The starting design was a 93-residue helical minibinder, set against a YCII-related domain-containing protein so that its first two helices and the loop between them formed the interface. Every judgment of binding here was drawn from computed structures, and nothing was measured.

Target sequence: MTQYLLSVNQPDGPPPPSVDLGKVMRDVNVVIAEMKASGAWVFNGGLHPASTATVLRLQAGDVLITDGPYAEGKEHVGGLCIINAPDLDAALEWGRKLARAISLPIEVRPFQEEAED

Starting binder sequence: SAIAKHPRQTRRDHANVARMIIRQLRSLPPLPAILRHYIQMLAAMIEFLGAPPELREKAKRLEEAVEKKADRELQKEIIRVAEEFLRQIEAAD

Folding the sequences together gives this model.
């Protein structure tokens, strides 16, 4: 079993008015409930807009603090889920279910094993 | 209103999201980005269900207002619009 990060990437700004947000939220919750029932679920959460982020950087011996997201661009991570899966193919099946529910790109990335001393 | 023309499940789904918005706004500080996010979500839902013009105009004014000044009074106004939207959804049943 390996842990995988599933992240939702979304445009900055409002959803189009044609989007049935109620159904999107319900369909996502169904996928989360399926993850929990199968024992794959570890954690999930929605994030506030990227404009609420803060970046800390070491520069010339000092830690500098700047407002805004690290990544420049018009799309940012808006939510995430952490799962256990036996392999990448199993994790991608969960990613497919989420992509169908939310109609936004889902990035699937494996967690590293902790290094031994 | 056009709200009643939507399926019952669609109306229930949007009522659930409106309740979540109210809970979030009551528990969060009135930061500009947070208020903008929730008023934009609310305005999109109001448009999707075809809520009455009065409510749509209120949401649009609050979207504009958040760009000028985000404070606790604006946060309360957004909550009131969400509560009115929820009442209209429930009245359509």
């Amino acid at each position: 079993m390996t842990q995988y990060l599933l992240s939702v990437n979304q445009p900055d700004g409002p959803p189009p008015p044609s989007v049935d947000l109620g159904k999107v939220m319900r369909d996502v919750n169904v996928v989360i409930a399926e993850m929990k029932a199968s024992g794959a679920w570890v954690f999930n959460g929605g994030l506030h807009p990227a404009s609420t982020a803060t970046v800390l950087r070491l520069q010339a011996g000092d830690v500098l603090i700047t407002d805004g997201p690290y990544a420049e661009g018009k799309e940012h991570v808006g939510g995430l889920c952490i799962i256990n899966a036996p392999d990448l193919d199993a994790a991608l099946e969960w990613g497919r279910k989420l992509a169908r529910a939310i109609s936004l790109p889902i990035e699937v990335r494996p967690f590293q094993e902790e290094a031994e001393d | 209103s056009a709200i009643a023309k939507h399926p019952r499940q669609t109306r229930r789904d949007h009522a659930n999201v409106a309740r979540m918005i109210i809970r979030q706004l009551r528990s969060l500080p009135p930061l500009p980005a947070i208020l903008r996010h929730y008023i934009q979500m609310l305005a999109a839902m109001i448009e999707f269900l075809g809520a009455p013009p009065e409510l749509r105009e209120k949401a649009k004014r609050l979207e504009e207002a958040v760009e000028k000044k985000a404070d606790r009074e604006l946060q309360k106004e957004i909550i009131r619009v969400a509560e009115e939207f929820l009442r209209q959804i429930e009245a359509a049943d």

The binder's first helix lay along the target's Asp20, Gly22, Met25 and Arg26, with binder Asp13 forming a salt bridge to that arginine. The second helix covered the target's proline-rich loop and following residues, from Pro14 to Leu21. Together with the connecting loop, it also reached the target's His48 and Pro49. Each trial made two swaps in the binder and was compared with the running best, initially this design.

Trial 1 changed Asp13 to Gln and Ile78 to Ala. The aspartate had touched the target's Gly22 and paired with Arg26, while the isoleucine, in the fourth helix, had no stable target contact. In simulations of the complex, the variant was predicted to bind far less favorably than the running best. It could not be placed reliably on the target. Glutamine cannot form a salt bridge, a plausible cost, although shrinking Ile78 may also have disturbed the binder's fold.

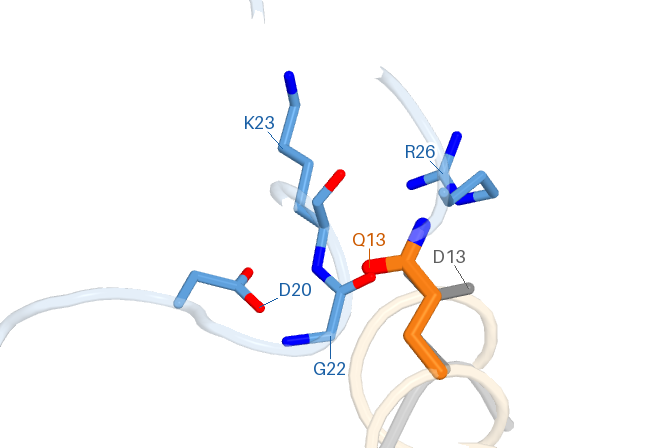
Asp13 to Gln, overlaid on the earlier pose near the target's Gly22 and Arg26, with the old side chain gray, the new one orange and target residues blue. Dashes in these pictures mark polar contacts in a single prediction; a bond that most other predictions lack is treated as absent in the text.

Trial 2 swapped Gln40 to Ser and Met45 to Lys in the second helix, where they had rested on the target's Pro14 and Leu21 respectively. The computed call was that binding fell steeply, and no dependable pose emerged. Lysine put a charge where methionine had met a nonpolar leucine, which may have mattered more than the shortening at position 40.

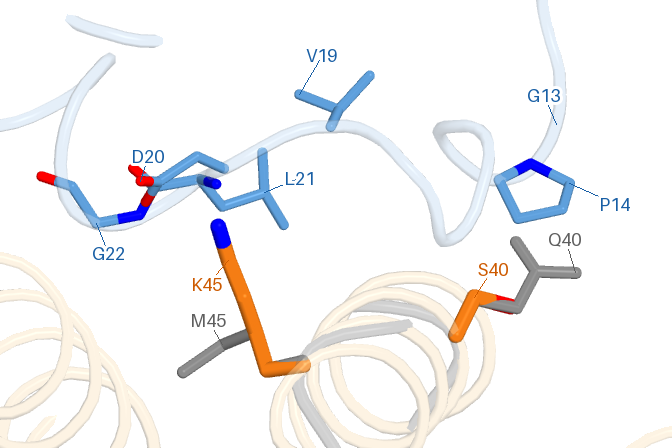
Gln40 to Ser and Met45 to Lys, overlaid on the earlier pose near the target's Pro14 and Leu21.

Trial 3 took Asn16 to Glu in the first helix and Leu31 to Arg in the connecting loop. Neither original residue had held a lasting target contact. The prediction was a better binder, and both swaps entered the running best. Glu16 still made no regular contact, but Arg31 reached the target's Thr52. Its long, polar-tipped side chain probably extended the interface, though its effect was not separated from that of Glu16.

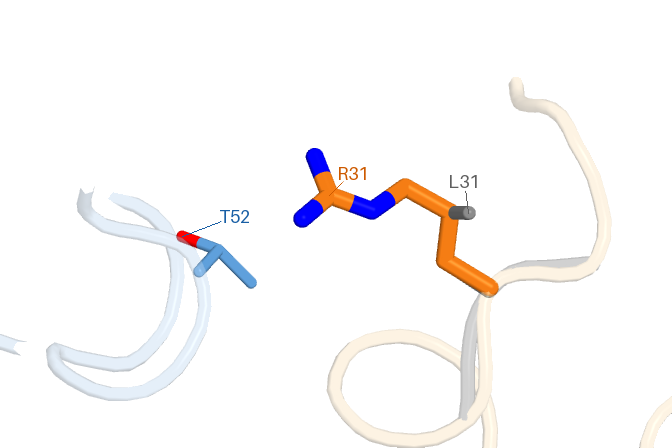
Leu31 to Arg beside the target's Thr52.

Trial 4 changed Thr10 to Lys and Ala33 to Leu. The threonine had grazed the target's Asp20, and the alanine had brushed Pro49, Ser51 and Thr52. This variant was expected to bind much less favorably, and its position in the modelled complex was uncertain. A light contact can mean that a small residue already fills the available room, so either enlargement could have crowded the target.

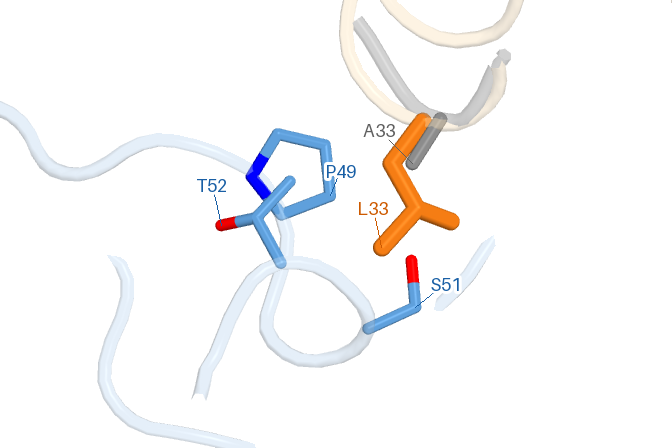
Ala33 to Leu, overlaid on the earlier pose near the target's Pro49, Ser51 and Thr52.

Trial 5 swapped Ala44 to Val and Glu47 to Tyr. The alanine had lightly met the target's Pro15 and Pro17, and the glutamate had lain against Pro17. Predicted binding came out roughly flat, so the running best stood. Val44 nestled against the target's Pro15, Pro17 and Leu21, while Tyr47 lost steady contact. A nonpolar gain may have offset a loss, or neither swap may have mattered much.

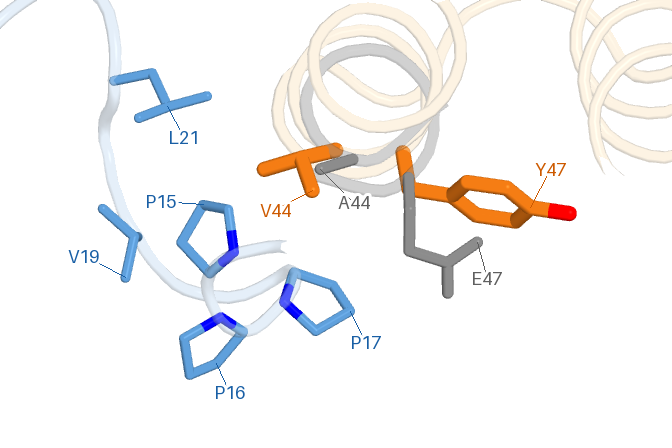
Ala44 to Val and Glu47 to Tyr near the target's Pro15, Pro17 and Leu21.

Trial 6 combined His37 to Phe with Met45 to Lys. The histidine had sat on the target's Pro49, and the methionine on Leu21. The result was a far worse predicted binder, with no trustworthy placement. Lys45 had now appeared in two steep declines, which strengthened the suspicion that a charge suited Leu21 poorly and left the effect of Phe37 unclear.

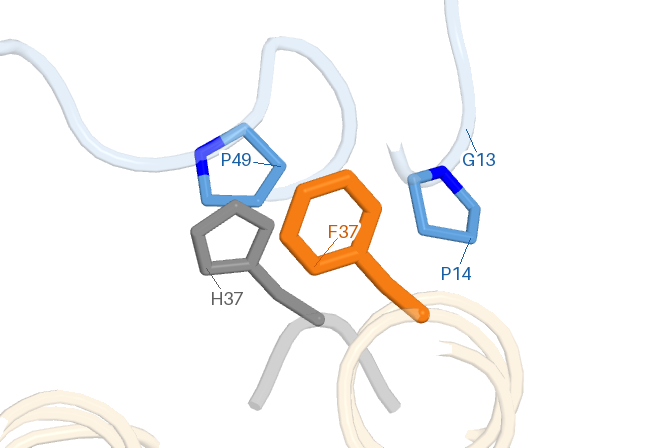
His37 to Phe near the target's Pro14 and Pro49.

Trial 7 changed Val17 to Phe and Phe48 to Thr. The valine had touched the target's Met25, and the phenylalanine had spanned Ser18, Val19 and Asp20. Modelled binding was far less favorable than for the running best, and the complex was poorly defined. Threonine could hardly cover what a flat ring had covered, and the new ring at position 17 may have been too bulky.

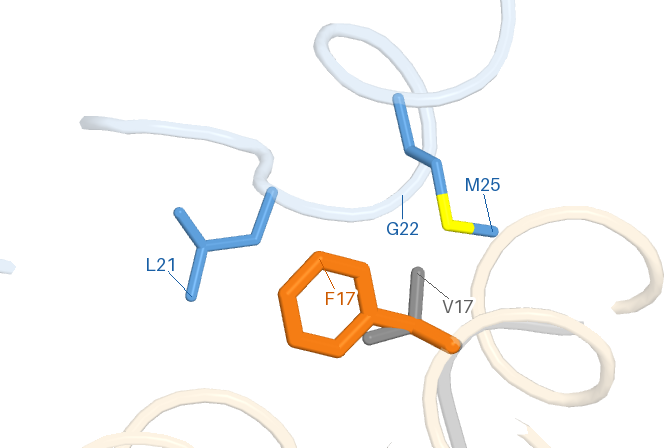
Val17 to Phe near the target's Leu21, Gly22 and Met25.

Trial 8 took Thr10 to Tyr and Gln40 to Ile, replacing a faint contact with the target's Asp20 and a firmer one with Pro14. The call was a large drop in predicted binding. No reliable pose remained to explain it. Tyrosine may have needed too much room, or the branched isoleucine may have fitted the proline less well than a flexible glutamine.

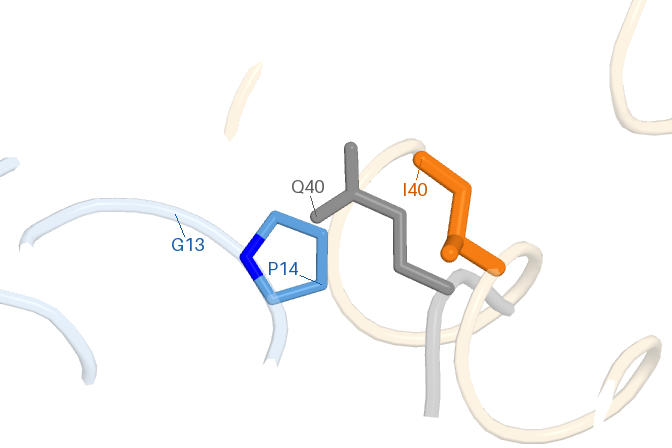
Gln40 to Ile beside the target's Gly13 and Pro14.

Trial 9 swapped Asp13 to Met and Phe48 to Ser. The former had engaged the target's Gly22 and Arg26, the latter Ser18 through Asp20. This gave a much worse binder by prediction, without a settled position on the target. The pair removed both the charge facing the arginine and a broad aromatic surface, and either loss might have sufficed.

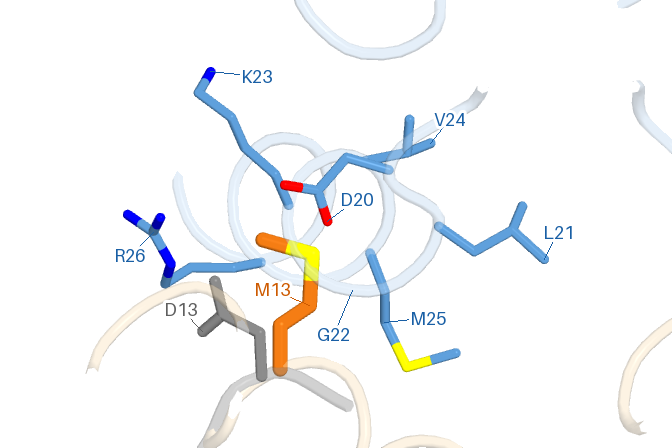
Asp13 to Met, overlaid on the earlier pose near the target's Gly22, Met25 and Arg26.

Trial 10 changed Gln9 to Asn and Arg31 to Glu. They had leaned on the target's Arg26 and Thr52 respectively. The variant was predicted to bind less favorably than the running best. Neither replacement kept a stable contact. Both were shorter than the residues they replaced, so lost reach was a likely cause, with charge reversal at position 31 another possibility.

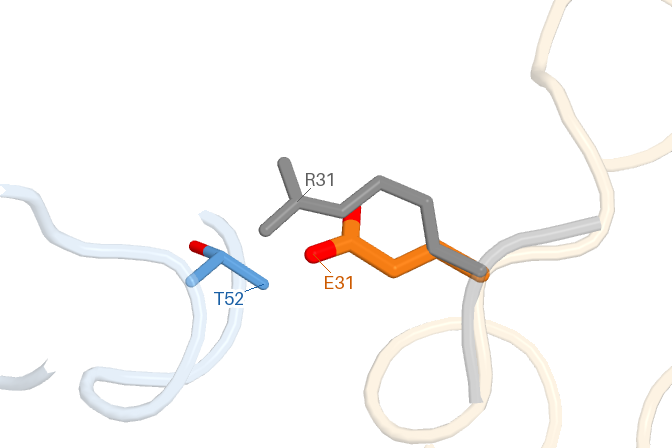
Arg31 to Glu near the target's Thr52.

Trial 11 took Asp13 to Ala and Ile34 to Tyr. The aspartate had met the target's Gly22 and Arg26, and the isoleucine, in the second helix, had touched His48. Computed binding went down. Ala13 kept Gly22 but lost Arg26, while Tyr34 touched both His48 and Thr52, and the binder's Tyr38 gained a hydrogen bond to His48. These additions apparently did not repay the missing salt bridge.

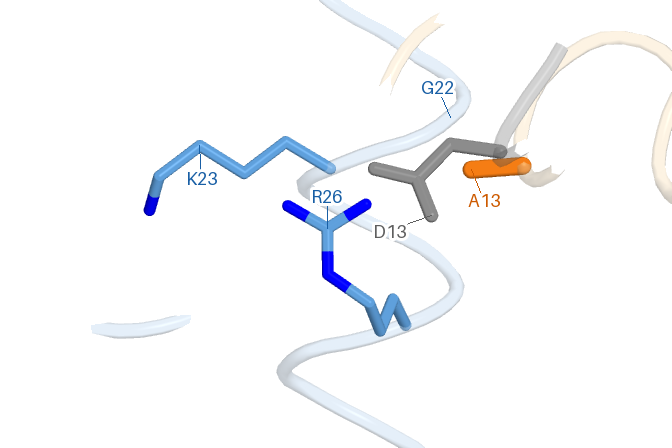
Asp13 to Ala near the target's Gly22 and Arg26.

Trial 12 swapped Asp13 to His and Gln24 to His in the first helix. Asp13 had contacted the target's Gly22 and Arg26, whereas Gln24 had only skimmed His48. The predicted outcome was a far worse binder whose pose could not be trusted. Since the small alanine had preserved a pose, the larger replacements at position 13 may have added crowding to the loss of charge, though their partner swaps clouded the comparison.

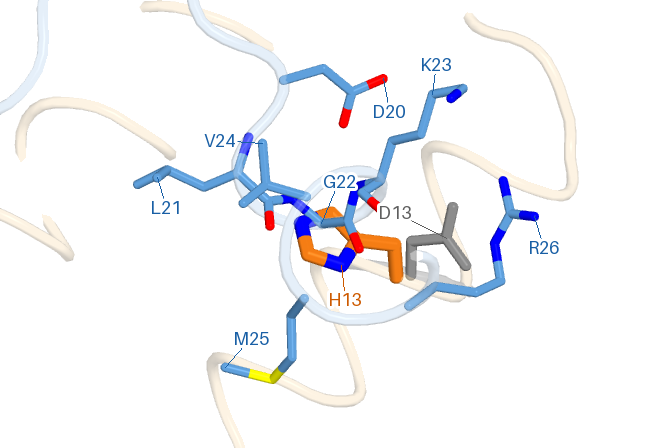
Asp13 to His, overlaid on the earlier pose near the target's Gly22 and Arg26.

Trial 13 changed Leu28 to Phe and Ala33 to Glu. The loop leucine had rested on the target's His48, and the alanine had just reached Pro49, Ser51 and Thr52. The variant's computed binding was far less favorable than that of the running best. Yet Phe28 still touched His48, and Glu33 pressed against Ser51 and Thr52, so the contacts alone did not explain the decline. As with Leu33 earlier, a larger side chain may have been unwelcome there.

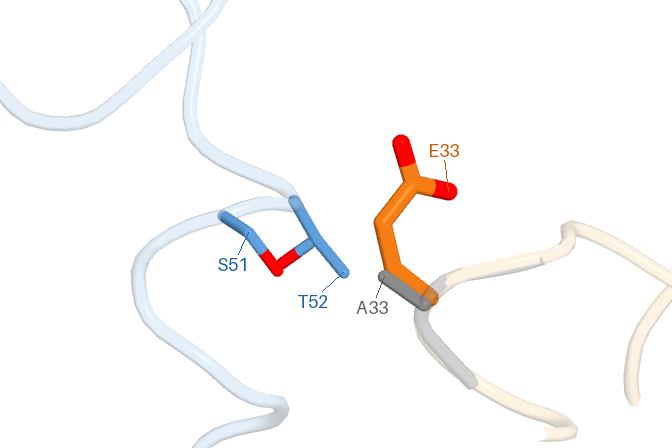
Ala33 to Glu beside the target's Ser51 and Thr52.

Trial 14 took Leu28 to Val and His37 to Tyr, at positions touching the target's His48 and Pro49 respectively. The computed call was that binding rose, and both swaps were carried forward. Val28 only grazed His48, while Tyr37 kept the contact with Pro49. Aromatic rings often stack well on proline, so tyrosine may have offered a better face, but the smaller valine could also have eased the fit.

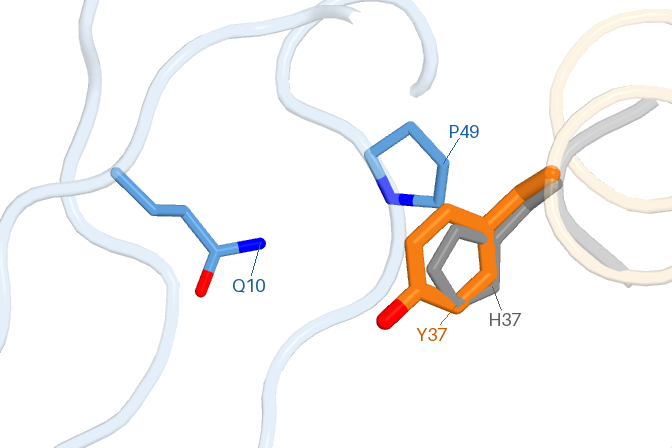
His37 to Tyr near the target's Gln10 and Pro49.

Trial 15 swapped Thr10 to His and Phe48 to Tyr. The threonine had been marginally in touch with the target's Asp20, and the phenylalanine had covered Ser18 through Asp20. The prediction was a worse binder. His10 formed a hydrogen bond to Asp20, but Tyr48 left its patch and merely brushed Pro17. Nearby, the binder's His14 lost the target's Gly22 and Glu47 lost Pro17, while Val17, Met20 and Val28 gained contacts. The interface seemed to have shifted, perhaps to accommodate the larger histidine or the added hydroxyl.

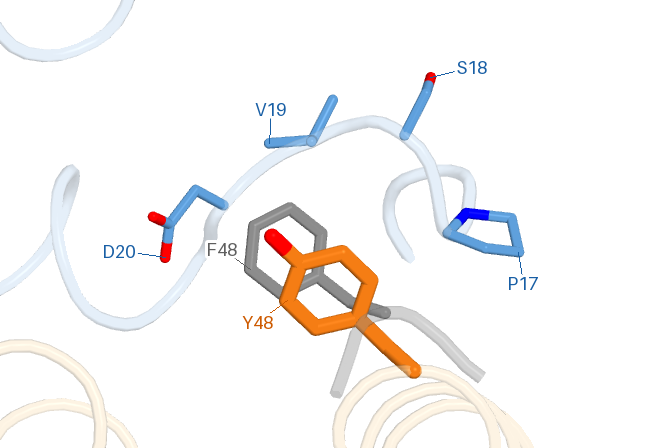
Phe48 to Tyr near the target's Pro17, Ser18, Val19 and Asp20.

Trial 16 changed His14 to Asn and Met20 to Phe in the first helix. The histidine had lain against the target's Asp20 and Gly22, and the methionine had lacked a consistent contact. In simulations, the variant was predicted to bind more favorably, and it became the running best. Asn14 formed hydrogen bonds to Asp20 and the backbone of Gly22, and Phe20 settled on the target's Met25. The binder's Tyr38 also gained a hydrogen bond to the target's His48, which Ile34 no longer touched. Both swaps plausibly helped, since a compact amide suits exposed polar groups and an aromatic ring suits methionine.

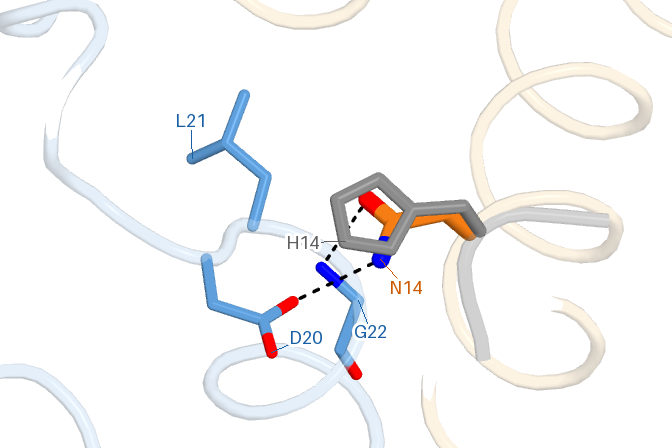
His14 to Asn beside the target's Asp20, Leu21 and Gly22.

Trial 17 took Arg31 to Asn and Gln40 to Ser. By then the arginine both touched the target's Thr52 and hydrogen-bonded to its backbone, while the glutamine sat on Pro14. Predicted binding was down. Asn31 scarcely reached Thr52, Ser40 retained Pro14, and the binder's Ile34 regained the target's His48. Shortening position 31 was the likelier cause, echoing trial 10. The survival of a pose with Ser40 also cast more suspicion on Lys45 in trial 2.

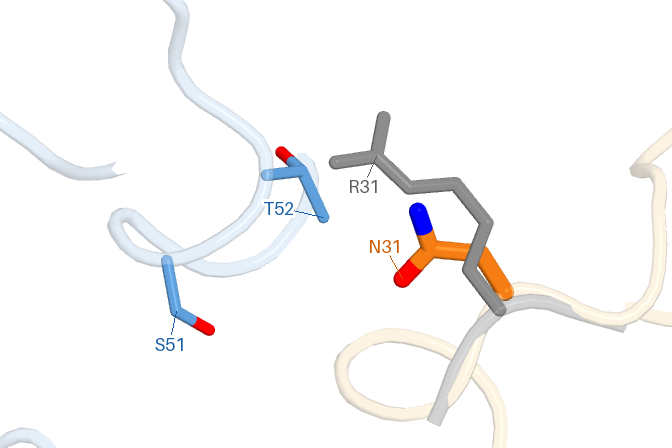
Arg31 to Asn near the target's Ser51 and Thr52.

Trial 18 swapped Asp13 to Gln and Val17 to Met. The aspartate had held the target's Gly22 and Arg26, and the valine had met Met25. This was a far worse binder by computation, with no credible pose. Losing the salt bridge again offered an explanation, although methionine, like phenylalanine before it, may have been too large for position 17.

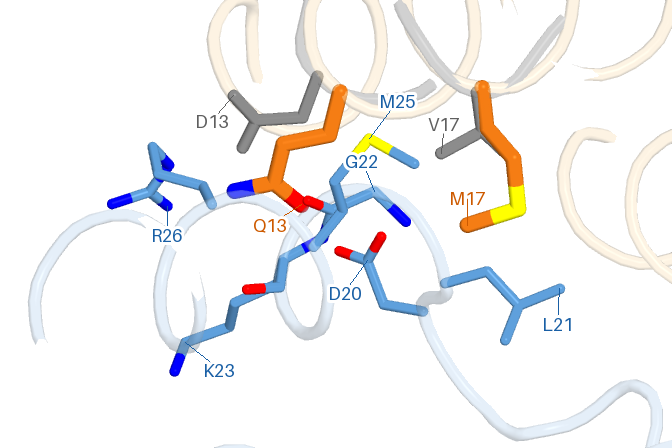
Asp13 to Gln and Val17 to Met, overlaid on the earlier pose near the target's Gly22, Met25 and Arg26.

The best design overall came from trial 16. It carried His14 to Asn, Asn16 to Glu, Met20 to Phe, Leu28 to Val, Leu31 to Arg and His37 to Tyr. It was predicted to bind far better than the starting design, and its interface was modelled with confidence.

Final binder sequence: SAIAKHPRQTRRDNAEVARFIIRQLRSVPPRPAILRYYIQMLAAMIEFLGAPPELREKAKRLEEAVEKKADRELQKEIIRVAEEFLRQIEAAD

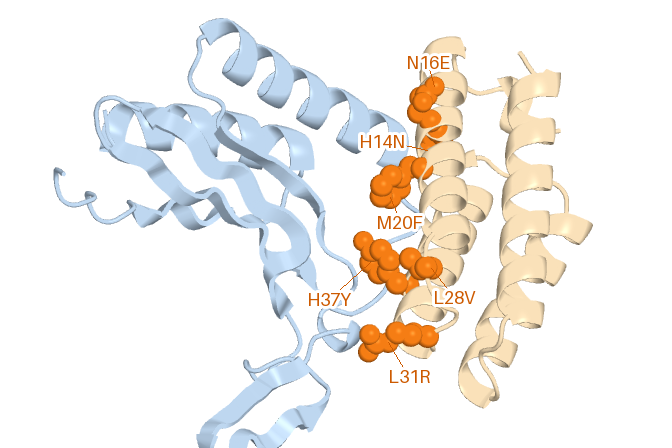
The whole final complex, with the target pale blue, the binder pale orange and side chains that differ from the start as orange spheres.

Because swaps always came in pairs, each single-position preference remained an inference. Along the binder's first helix, the predictions favored an aspartate at 13 to pair with the target's Arg26, supported by Gln9. They also favored a compact hydrogen-bonding amide at 14 for the target's Asp20 and Gly22, and valine at 17 with an aromatic ring at 20 against the target's Met25.

In the loop and second helix, the predictions favored a modest nonpolar residue at 28 and Tyr38 beside the target's His48, a long arginine at 31 for Thr52, and tyrosine at 37 on Pro49. The target's proline-rich stretch was best served by keeping Gln40 on Pro14, nonpolar Met45 on Leu21, and Phe48 across Ser18 through Asp20. The changes to avoid, as computed, were removing the charge at binder position 13, enlarging 10, 17 or 33, shortening 31, placing lysine at 45 and replacing the phenylalanine at 48 with a hydroxyl-bearing side chain.